# Reshaping a nanobody against a bacterial 2OG-Fe(II) oxygenase

The target is a bacterial 2OG-Fe(II) oxygenase: MSITVGLGDDITLAFGVPLLLRAMPEAAEVNPGLARAILAREAQGKGVNKSNSGGWHSEESLMVWPEPEIQTLRGWIDAAIQSICRLPYRQSPQAVDIAYRATGWANVNRHGHYNNLHIHAGSHWAVVYYVAVGKEEPGHPLNGQLELRDPRPAAGHGRLPGFMFGRAITVRPQPGLLVVFPAWLEHWVHPFYGRGERISIAVNIDITRFDVRQPAGGPAPA

The starting binder is a 123-residue nanobody: QVQLVETGGGLVQAGGSLRLSCVASGGTFIILSMGWFRQAPGKERDFVAGIGWALDSTYYQDSVKGRFTISRDNAKNTVYLQMNSLKPEDTAVYYCKARTFNLGPVSEAGSVWGRGTLVTVSS

The predicted pose of the binder on its target:
Amino acid sequence: MSITVGLGDDITLAFGVPLLLRAMPEAAEVNPGLARAILAREAQGKGVNKSNSGGWHSEESLMVWPEPEIQTLRGWIDAAIQSICRLPYRQSPQAVDIAYRATGWANVNRHGHYNNLHIHAGSHWAVVYYVAVGKEEPGHPLNGQLELRDPRPAAGHGRLPGFMFGRAITVRPQPGLLVVFPAWLEHWVHPFYGRGERISIAVNIDITRFDVRQPAGGPAPA
Amino acid sequence: QVQLVETGGGLVQAGGSLRLSCVASGGTFIILSMGWFRQAPGKERDFVAGIGWALDSTYYQDSVKGRFTISRDNAKNTVYLQMNSLKPEDTAVYYCKARTFNLGPVSEAGSVWGRGTLVTVSS
Repeated sequence: MSITVGLGDDITLAFGVPLLLRAMPEAAEVNPGLARAILAREAQGKGVNKSNSGGWHSEESLMVWPEPEIQTLRGWIDAAIQSICRLPYRQSPQAVDIAYRATGWANVNRHGHYNNLHIHAGSHWAVVYYVAVGKEEPGHPLNGQLELRDPRPAAGHGRLPGFMFGRAITVRPQPGLLVVFPAWLEHWVHPFYGRGERISIAVNIDITRFDVRQPAGGPAPA
Repeated sequence: QVQLVETGGGLVQAGGSLRLSCVASGGTFIILSMGWFRQAPGKERDFVAGIGWALDSTYYQDSVKGRFTISRDNAKNTVYLQMNSLKPEDTAVYYCKARTFNLGPVSEAGSVWGRGTLVTVSS
């Protein structure tokens, strides 16, 4: 991982949190099938209760569902996980070989529904993919947005313009947006106010093998 | 479990062409992507080209862009590498790689490698 700021050799940024935000260009072709698969399962059962307040949370078997749109999603997630895991290895990214377990589920949120502040303990990465975002009602500044919190406990005591000390990052859902962040990062989903359904897919990624091939005589990545 | 078998390597003169094939077989598996790597004598294994399995997304190392074309036939679980305008520097053992997804009790993604096929380009 490189955190060079470019202000000079003696100033650098430390304690970076990796965050992947990727718009999937094929989303319009794929999302209708994902929505159909998810809504069909919502119609068949009550789901499970986790961090959701209101809304519907599927069984955690999404990654083995048979629909062809899930096959596409598996490929998108695999590409994203390979990218973010290679962040510290930009000089030789193909030297990195990983294996992981993936546990996925869907959330269907309607008016007033949200997800509580939480982390995904025991995993390395959390993945969110937005299938449908509904129609937002005006007057709600953070309507249905994903909030990622600064993990440093005292950071808010020293605020300065342009620095992110103690601030949160919010991600506005867009159909086809794929988000990856460390599973230990505290986050929550603000209440969605509007019409239709906000449909998202969440996946926990547990790295089971992380191999890095070193070139002969080359330095180890940071 | 899943096995990858490469074919189509051989000896060719500079400027010539070869088409490599890689067939995935065995076990229960889902292909996420496939691609080609190569290893020249005394060098590390290096990426050549990759292709997604559900949608047509292709990736190429800069040194092969415009000369090599990757393609797939999902019905045959096969990926192809059409290599045109071959140069002596393309001489290497070419390996097929697949990223696969296991649909067993625990959903897992990982890599499978072929045994390789030798391509020799003479000057």

The site spans helices and strands. The binder's CDR1 and CDR2 loops meet a helical stretch around target Q71, T72, R74 and D78, while CDR3 runs along the target strand from D97 to A102. Numbering is sequential along each chain, with no antibody scheme. All structures and outcomes here are a model's predictions, plausible but untested by experiment.

## A54D/L103F/G104T/G110S

In the starting binder, A54 rests on target T72 and L103 on target V64. G104 has no steady partner, and G110 grazes target I98 and A99. Is A54D/L103F/G104T/G110S predicted to help or harm binding?

It harms, badly. The model finds no reliable placement for this design, so there are no new contacts to read and no single substitution to blame. The start remains the running best.

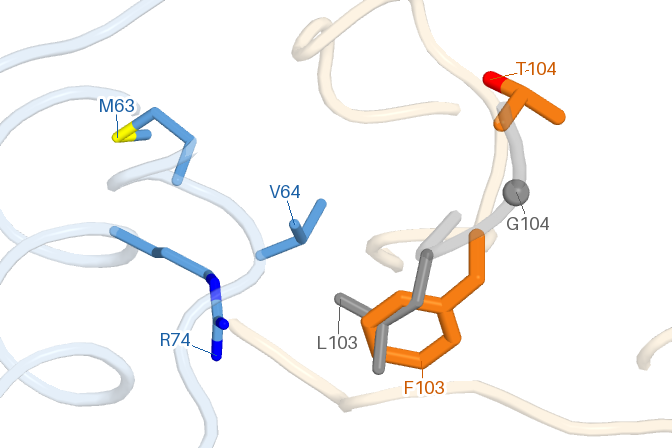
L103F and G104T are overlaid on the earlier pose near target M63, V64 and R74, with old side chains gray, new ones orange and target residues blue. The close-ups each come from a single predicted structure, whose polar contacts are dashed; some don't hold up in repeat predictions, and the text doesn't count them.

## L32G/F101V/L103D/E108D

Binder L32 lies against target R74 and D78, F101 against target M63 and R74, L103 against target V64, and E108 against target R101. Do we keep or toss L32G/F101V/L103D/E108D?

Toss it: predicted binding is far worse, again with no convincing pose. Shrinking two hydrophobic side chains and charging a third probably removes much of the packing, though the four effects cannot be separated.

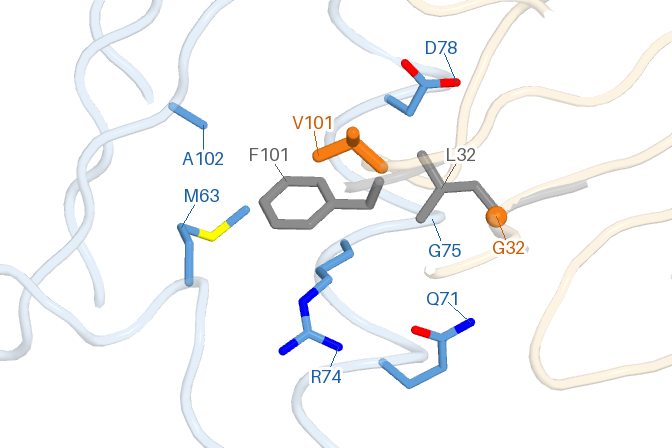
F101V and L32G are overlaid on the earlier pose near target M63, R74 and D78.

## G110Y

G110, in the binder's CDR3, only brushes target I98 and A99. Would tyrosine here be a gain or a loss?

A predicted gain, and G110Y joins the running best. The tyrosine packs against target A99, while binder L55 picks up target W76 and binder E108 picks up target Y100. The ring probably covers strand surface that glycine leaves bare.

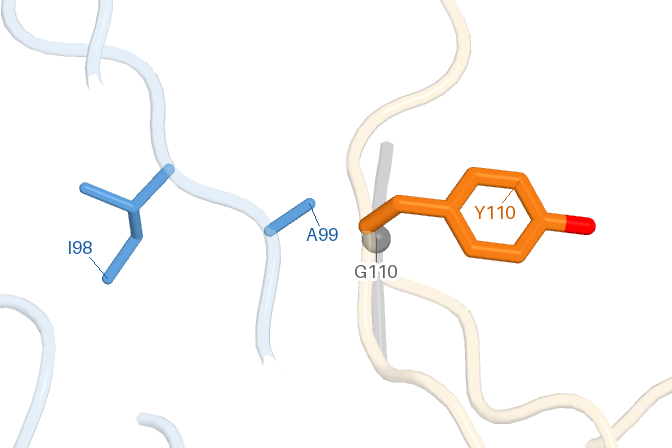
G110Y is shown with target I98 and A99.

## S107G

In the running best, CDR3 residue S107 makes only glancing contact with target V64, Y100, R101 and A102. How would you sum up the effect of S107G?

Enhanced binding, in the model, so it is carried forward. G107 makes a backbone hydrogen bond with target A102, as serine does in the starting design. Binder E108 trades target Y100 and T208 for R101. Glycine's flexibility may let a loop carrying Y110 settle back against the strand.

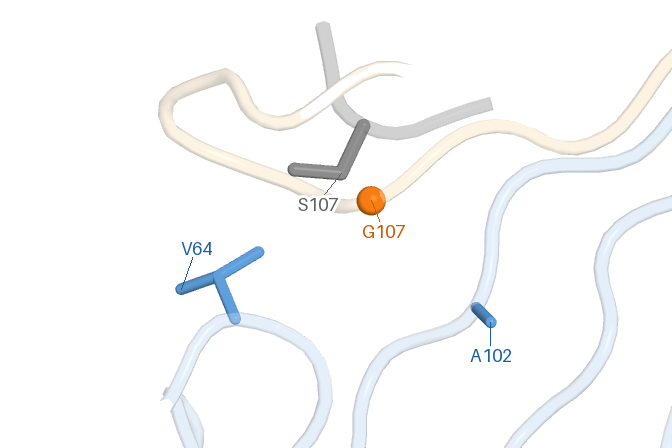
S107G is shown with target V64 and A102.

## S111V

Further along CDR3, S111 hydrogen-bonds to target D97. Does S111V help or harm modelled binding?

Neither, really, and serine stays. Valine packs against target D97, binder W113 supplies a hydrogen bond to it instead, and binder A54 loses target T72. These changes may roughly cancel.

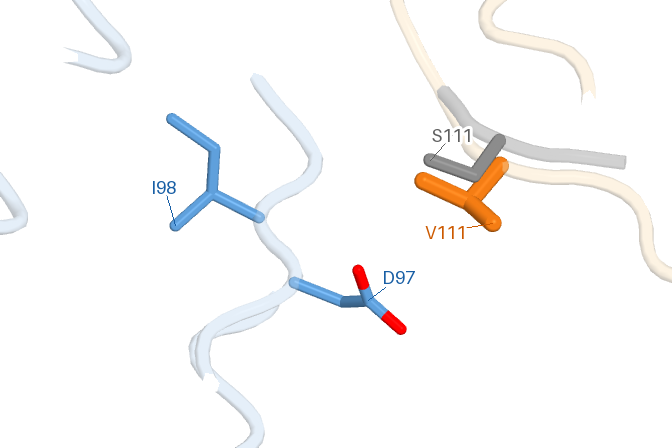
S111V is shown with target D97 and I98.

## A109W

CDR3 residue A109 pairs backbone to backbone with target Y100 and also rests against it. Is A109W one to keep or to toss?

Toss; computed binding worsens sharply. Yet tryptophan keeps the backbone bond, touches target M63, R74, D78, Y100 and A102, and adds hydrogen bonds to R74 and Y100. Binder E108 even gains a salt bridge with target R101. These gains do not explain the result. One clue is that binder F101 loses target M63, so the bulky ring may crowd its neighbour.

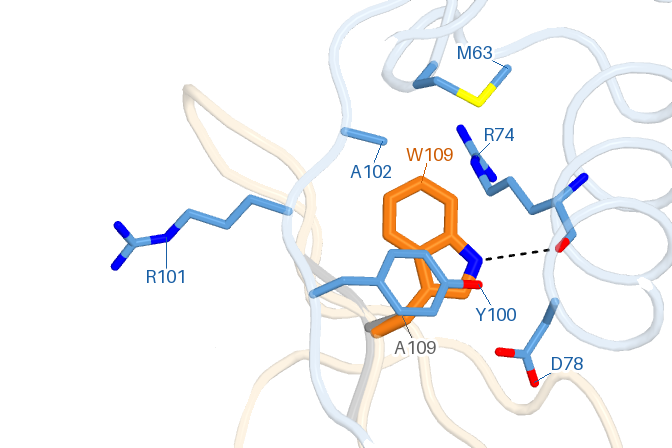
A109W is shown among target M63, R74, D78 and Y100.

## L32I

In CDR1, L32 leans on target R74 and D78. Would its isomer, isoleucine, bring a gain or a loss?

Neither one is predicted, so leucine remains. I32 keeps target D78 but loses R74, and binder A54 gains target Q71. The position seems to tolerate a differently branched hydrophobic side chain.

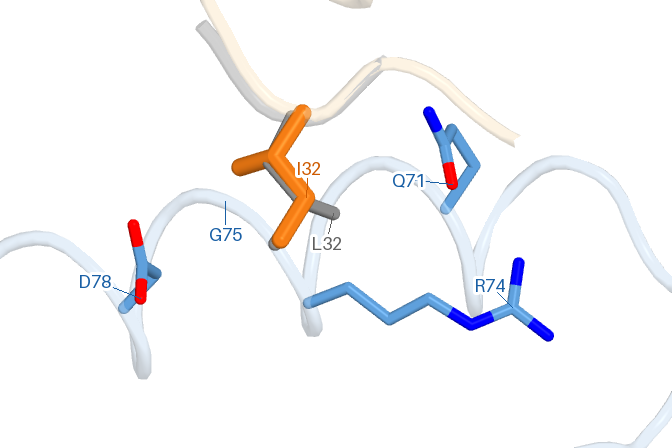
L32I is shown with target Q71, R74, G75 and D78.

## R99K

Binder R99, in CDR3, forms a salt bridge with target D78, lies against Q82 and hydrogen-bonds to the backbone of I98. What does R99K mean for binding?

Greatly reduced binding, by prediction, so arginine stays. Lysine keeps only the contact with target Q82, and binder L55 loses target W76. Positive charge alone appears insufficient: arginine's broad guanidinium group can probably link helix and strand in a way that lysine's single amine cannot.

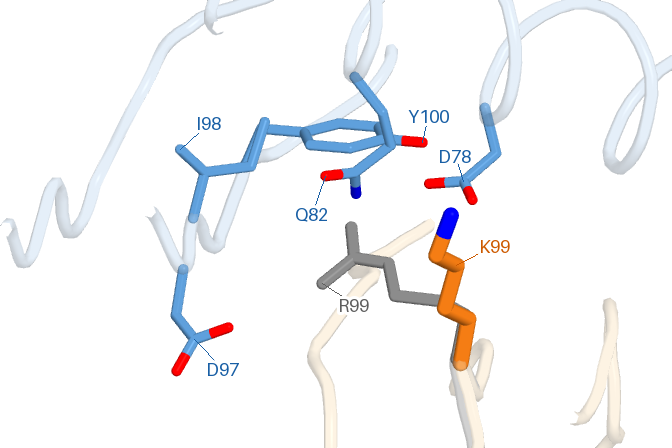
R99K is shown with target D78, Q82 and I98.

## F101A

The ring of binder F101, also in CDR3, sits against target M63 and R74. Does cutting it back to alanine help or harm?

It harms predicted binding severely, and the design is dropped. Alanine scarcely reaches target R74, and binder L103 loses target V64, although binder E108 gains a backbone hydrogen bond to R74. The ring likely fills space at the interface and supports the surrounding loop.

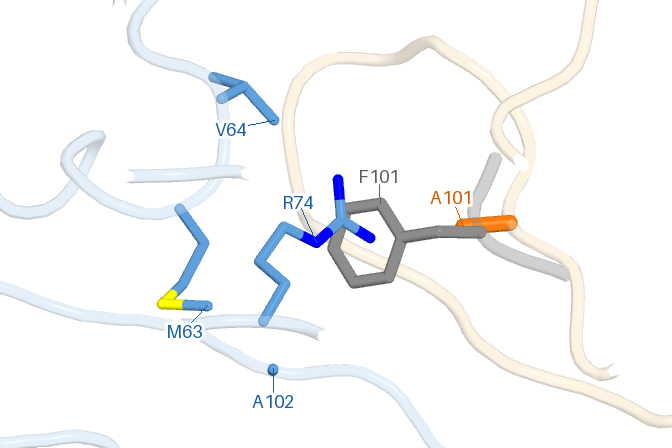
F101A is shown with target M63, V64, R74 and A102.

## L32E

Return to binder L32, which touches both the positive R74 and the negative D78 of the target. Keep or toss L32E?

Toss, since binding is expected to be far weaker. Glutamate does pack against target R74, form a salt bridge with it and hydrogen-bond to the backbone of G75, but the D78 contact disappears. Stripping water from a carboxylate and placing it near another may cost more than the new bonds repay.

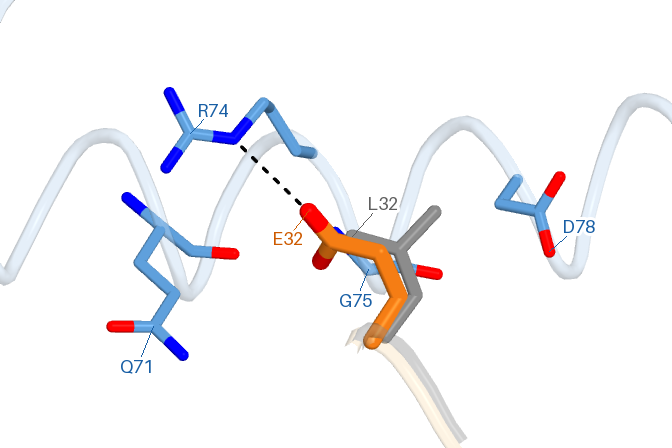
L32E is shown with target Q71, R74, G75 and D78.

## F101L

Now leucine replaces binder F101, the partner of target M63 and R74. Would that be a gain or a loss?

A predicted loss, milder than with alanine, and phenylalanine is retained. Leucine holds target R74 but misses M63. Elsewhere, binder A54 gains target Q71, V106 gains target T103, and L55 loses target W76. Both smaller side chains lose M63, which suggests that the ring's reach matters.

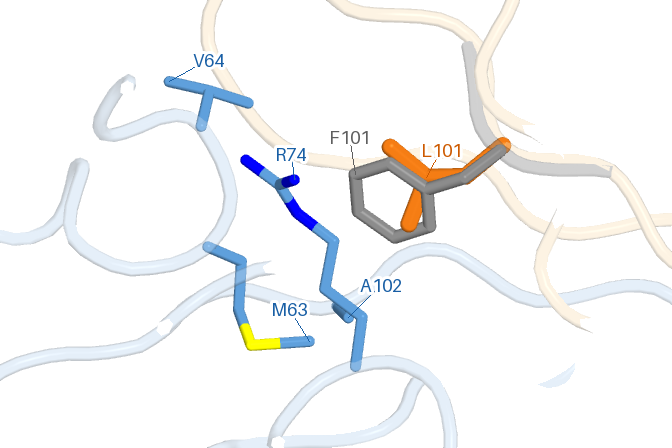
F101L is shown with target M63, V64, R74 and A102.

## A54G/V106I/A109G/Y110G

Binder A54, V106, A109 and Y110 rest on target T72, R101, Y100 and A99, respectively. What is the consequence of A54G/V106I/A109G/Y110G?

Reduced binding in the model, so the running best stands. I106 still meets target R101, and G109 keeps its backbone bond, but all three glycines give up packing. Binder R99 gains a hydrogen bond to target Q82, and F101 reaches target A102. The lost packing plausibly outweighs these additions, though no substitution is isolated.

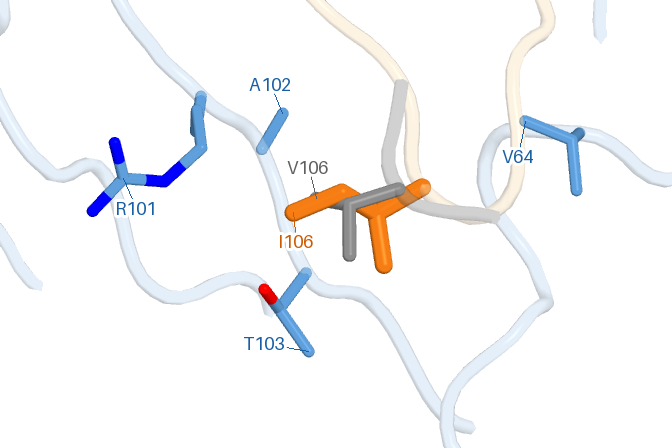
V106I is shown with target V64, R101, A102 and T103.

## G52R/V106I/G107S/Y110G

G52, in CDR2, has no steady partner. Binder V106 touches target R101, G107 bonds to target A102, and Y110 covers target A99. Does G52R/V106I/G107S/Y110G help or harm?

It harms computed binding greatly and is set aside. The pose shifts, R52 only skims target A79, and G110 loses the tyrosine's packing. I106 and S107 preserve their positions' contacts, while binder E108 leaves target R101 for T208. Undoing two favorable substitutions probably contributes, and the bulky arginine may too.

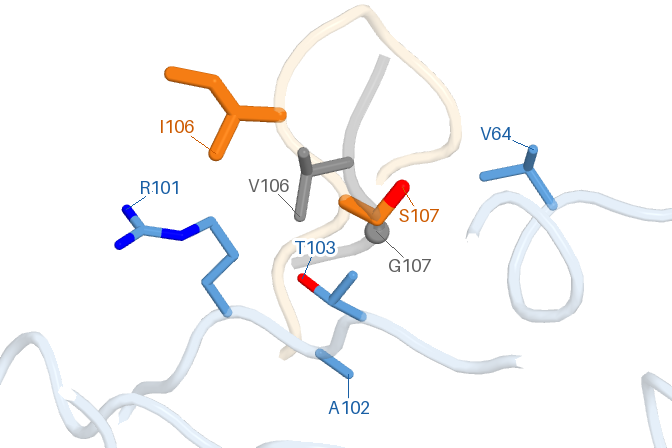
G107S and V106I are shown with target V64, R101, A102 and T103.

## I30V/D56G/T100V/S111T

Binder I30, in CDR1, lightly touches target Q71 and R74, and S111 hydrogen-bonds to target D97. Binder D56 in CDR2 and T100 in CDR3 have no lasting target contact. Should we keep or toss I30V/D56G/T100V/S111T?

Keep it: predicted binding improves. V30 settles against target Q71, T111 retains the bond to target D97, and binder F101 gains target A102. G56 and V100 still have no steady partners. A subtle adjustment of the loops may be responsible, but the credit belongs to the group.

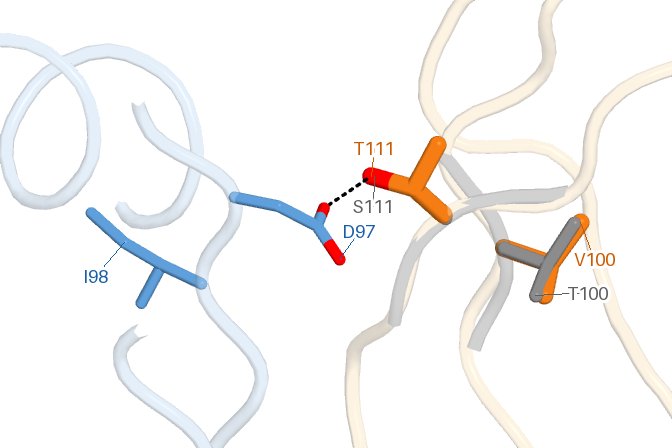
S111T and T100V are shown with target D97 and I98.

## What this target wants

The best design overall carries I30V/D56G/T100V/S107G/G110Y/S111T. Its interface is modelled with confidence, and it is predicted to bind far better than the start.

Its sequence is: QVQLVETGGGLVQAGGSLRLSCVASGGTFVILSMGWFRQAPGKERDFVAGIGWALGSTYYQDSVKGRFTISRDNAKNTVYLQMNSLKPEDTAVYYCKARVFNLGPVGEAYTVWGRGTLVTVSS

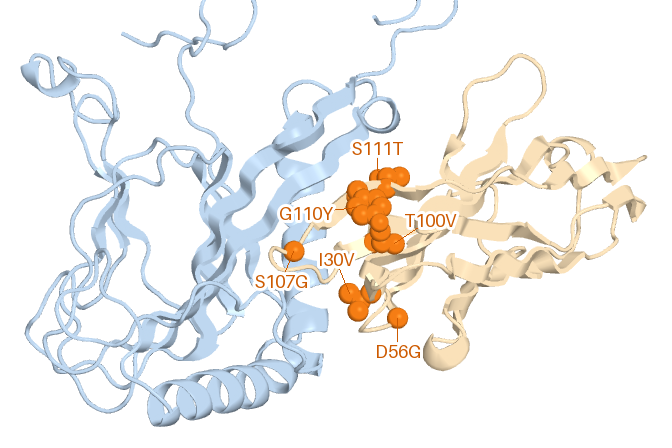
The final complex shows the target in pale blue and the binder in pale orange, with side chains that differ from the start as orange spheres.

The predictions favor a CDR3 that pairs its backbone with target Y100 and A102. That stretch of the binder does best with glycine at 107, alanine at 109 and a tyrosine at 110 to cover target A99. They also favor arginine at binder 99, linking target D78 to the I98 backbone, and phenylalanine at binder 101, against target M63 and R74. Binder position 32 suits leucine or isoleucine, while 111 accepts serine, valine or threonine beside target D97.

The models argue against lysine at binder 99, a smaller side chain at 101, glutamate at 32 and tryptophan at 109. The last two add bonds yet weaken predicted binding, so judge each new contact by what it may displace and which charges lie nearby.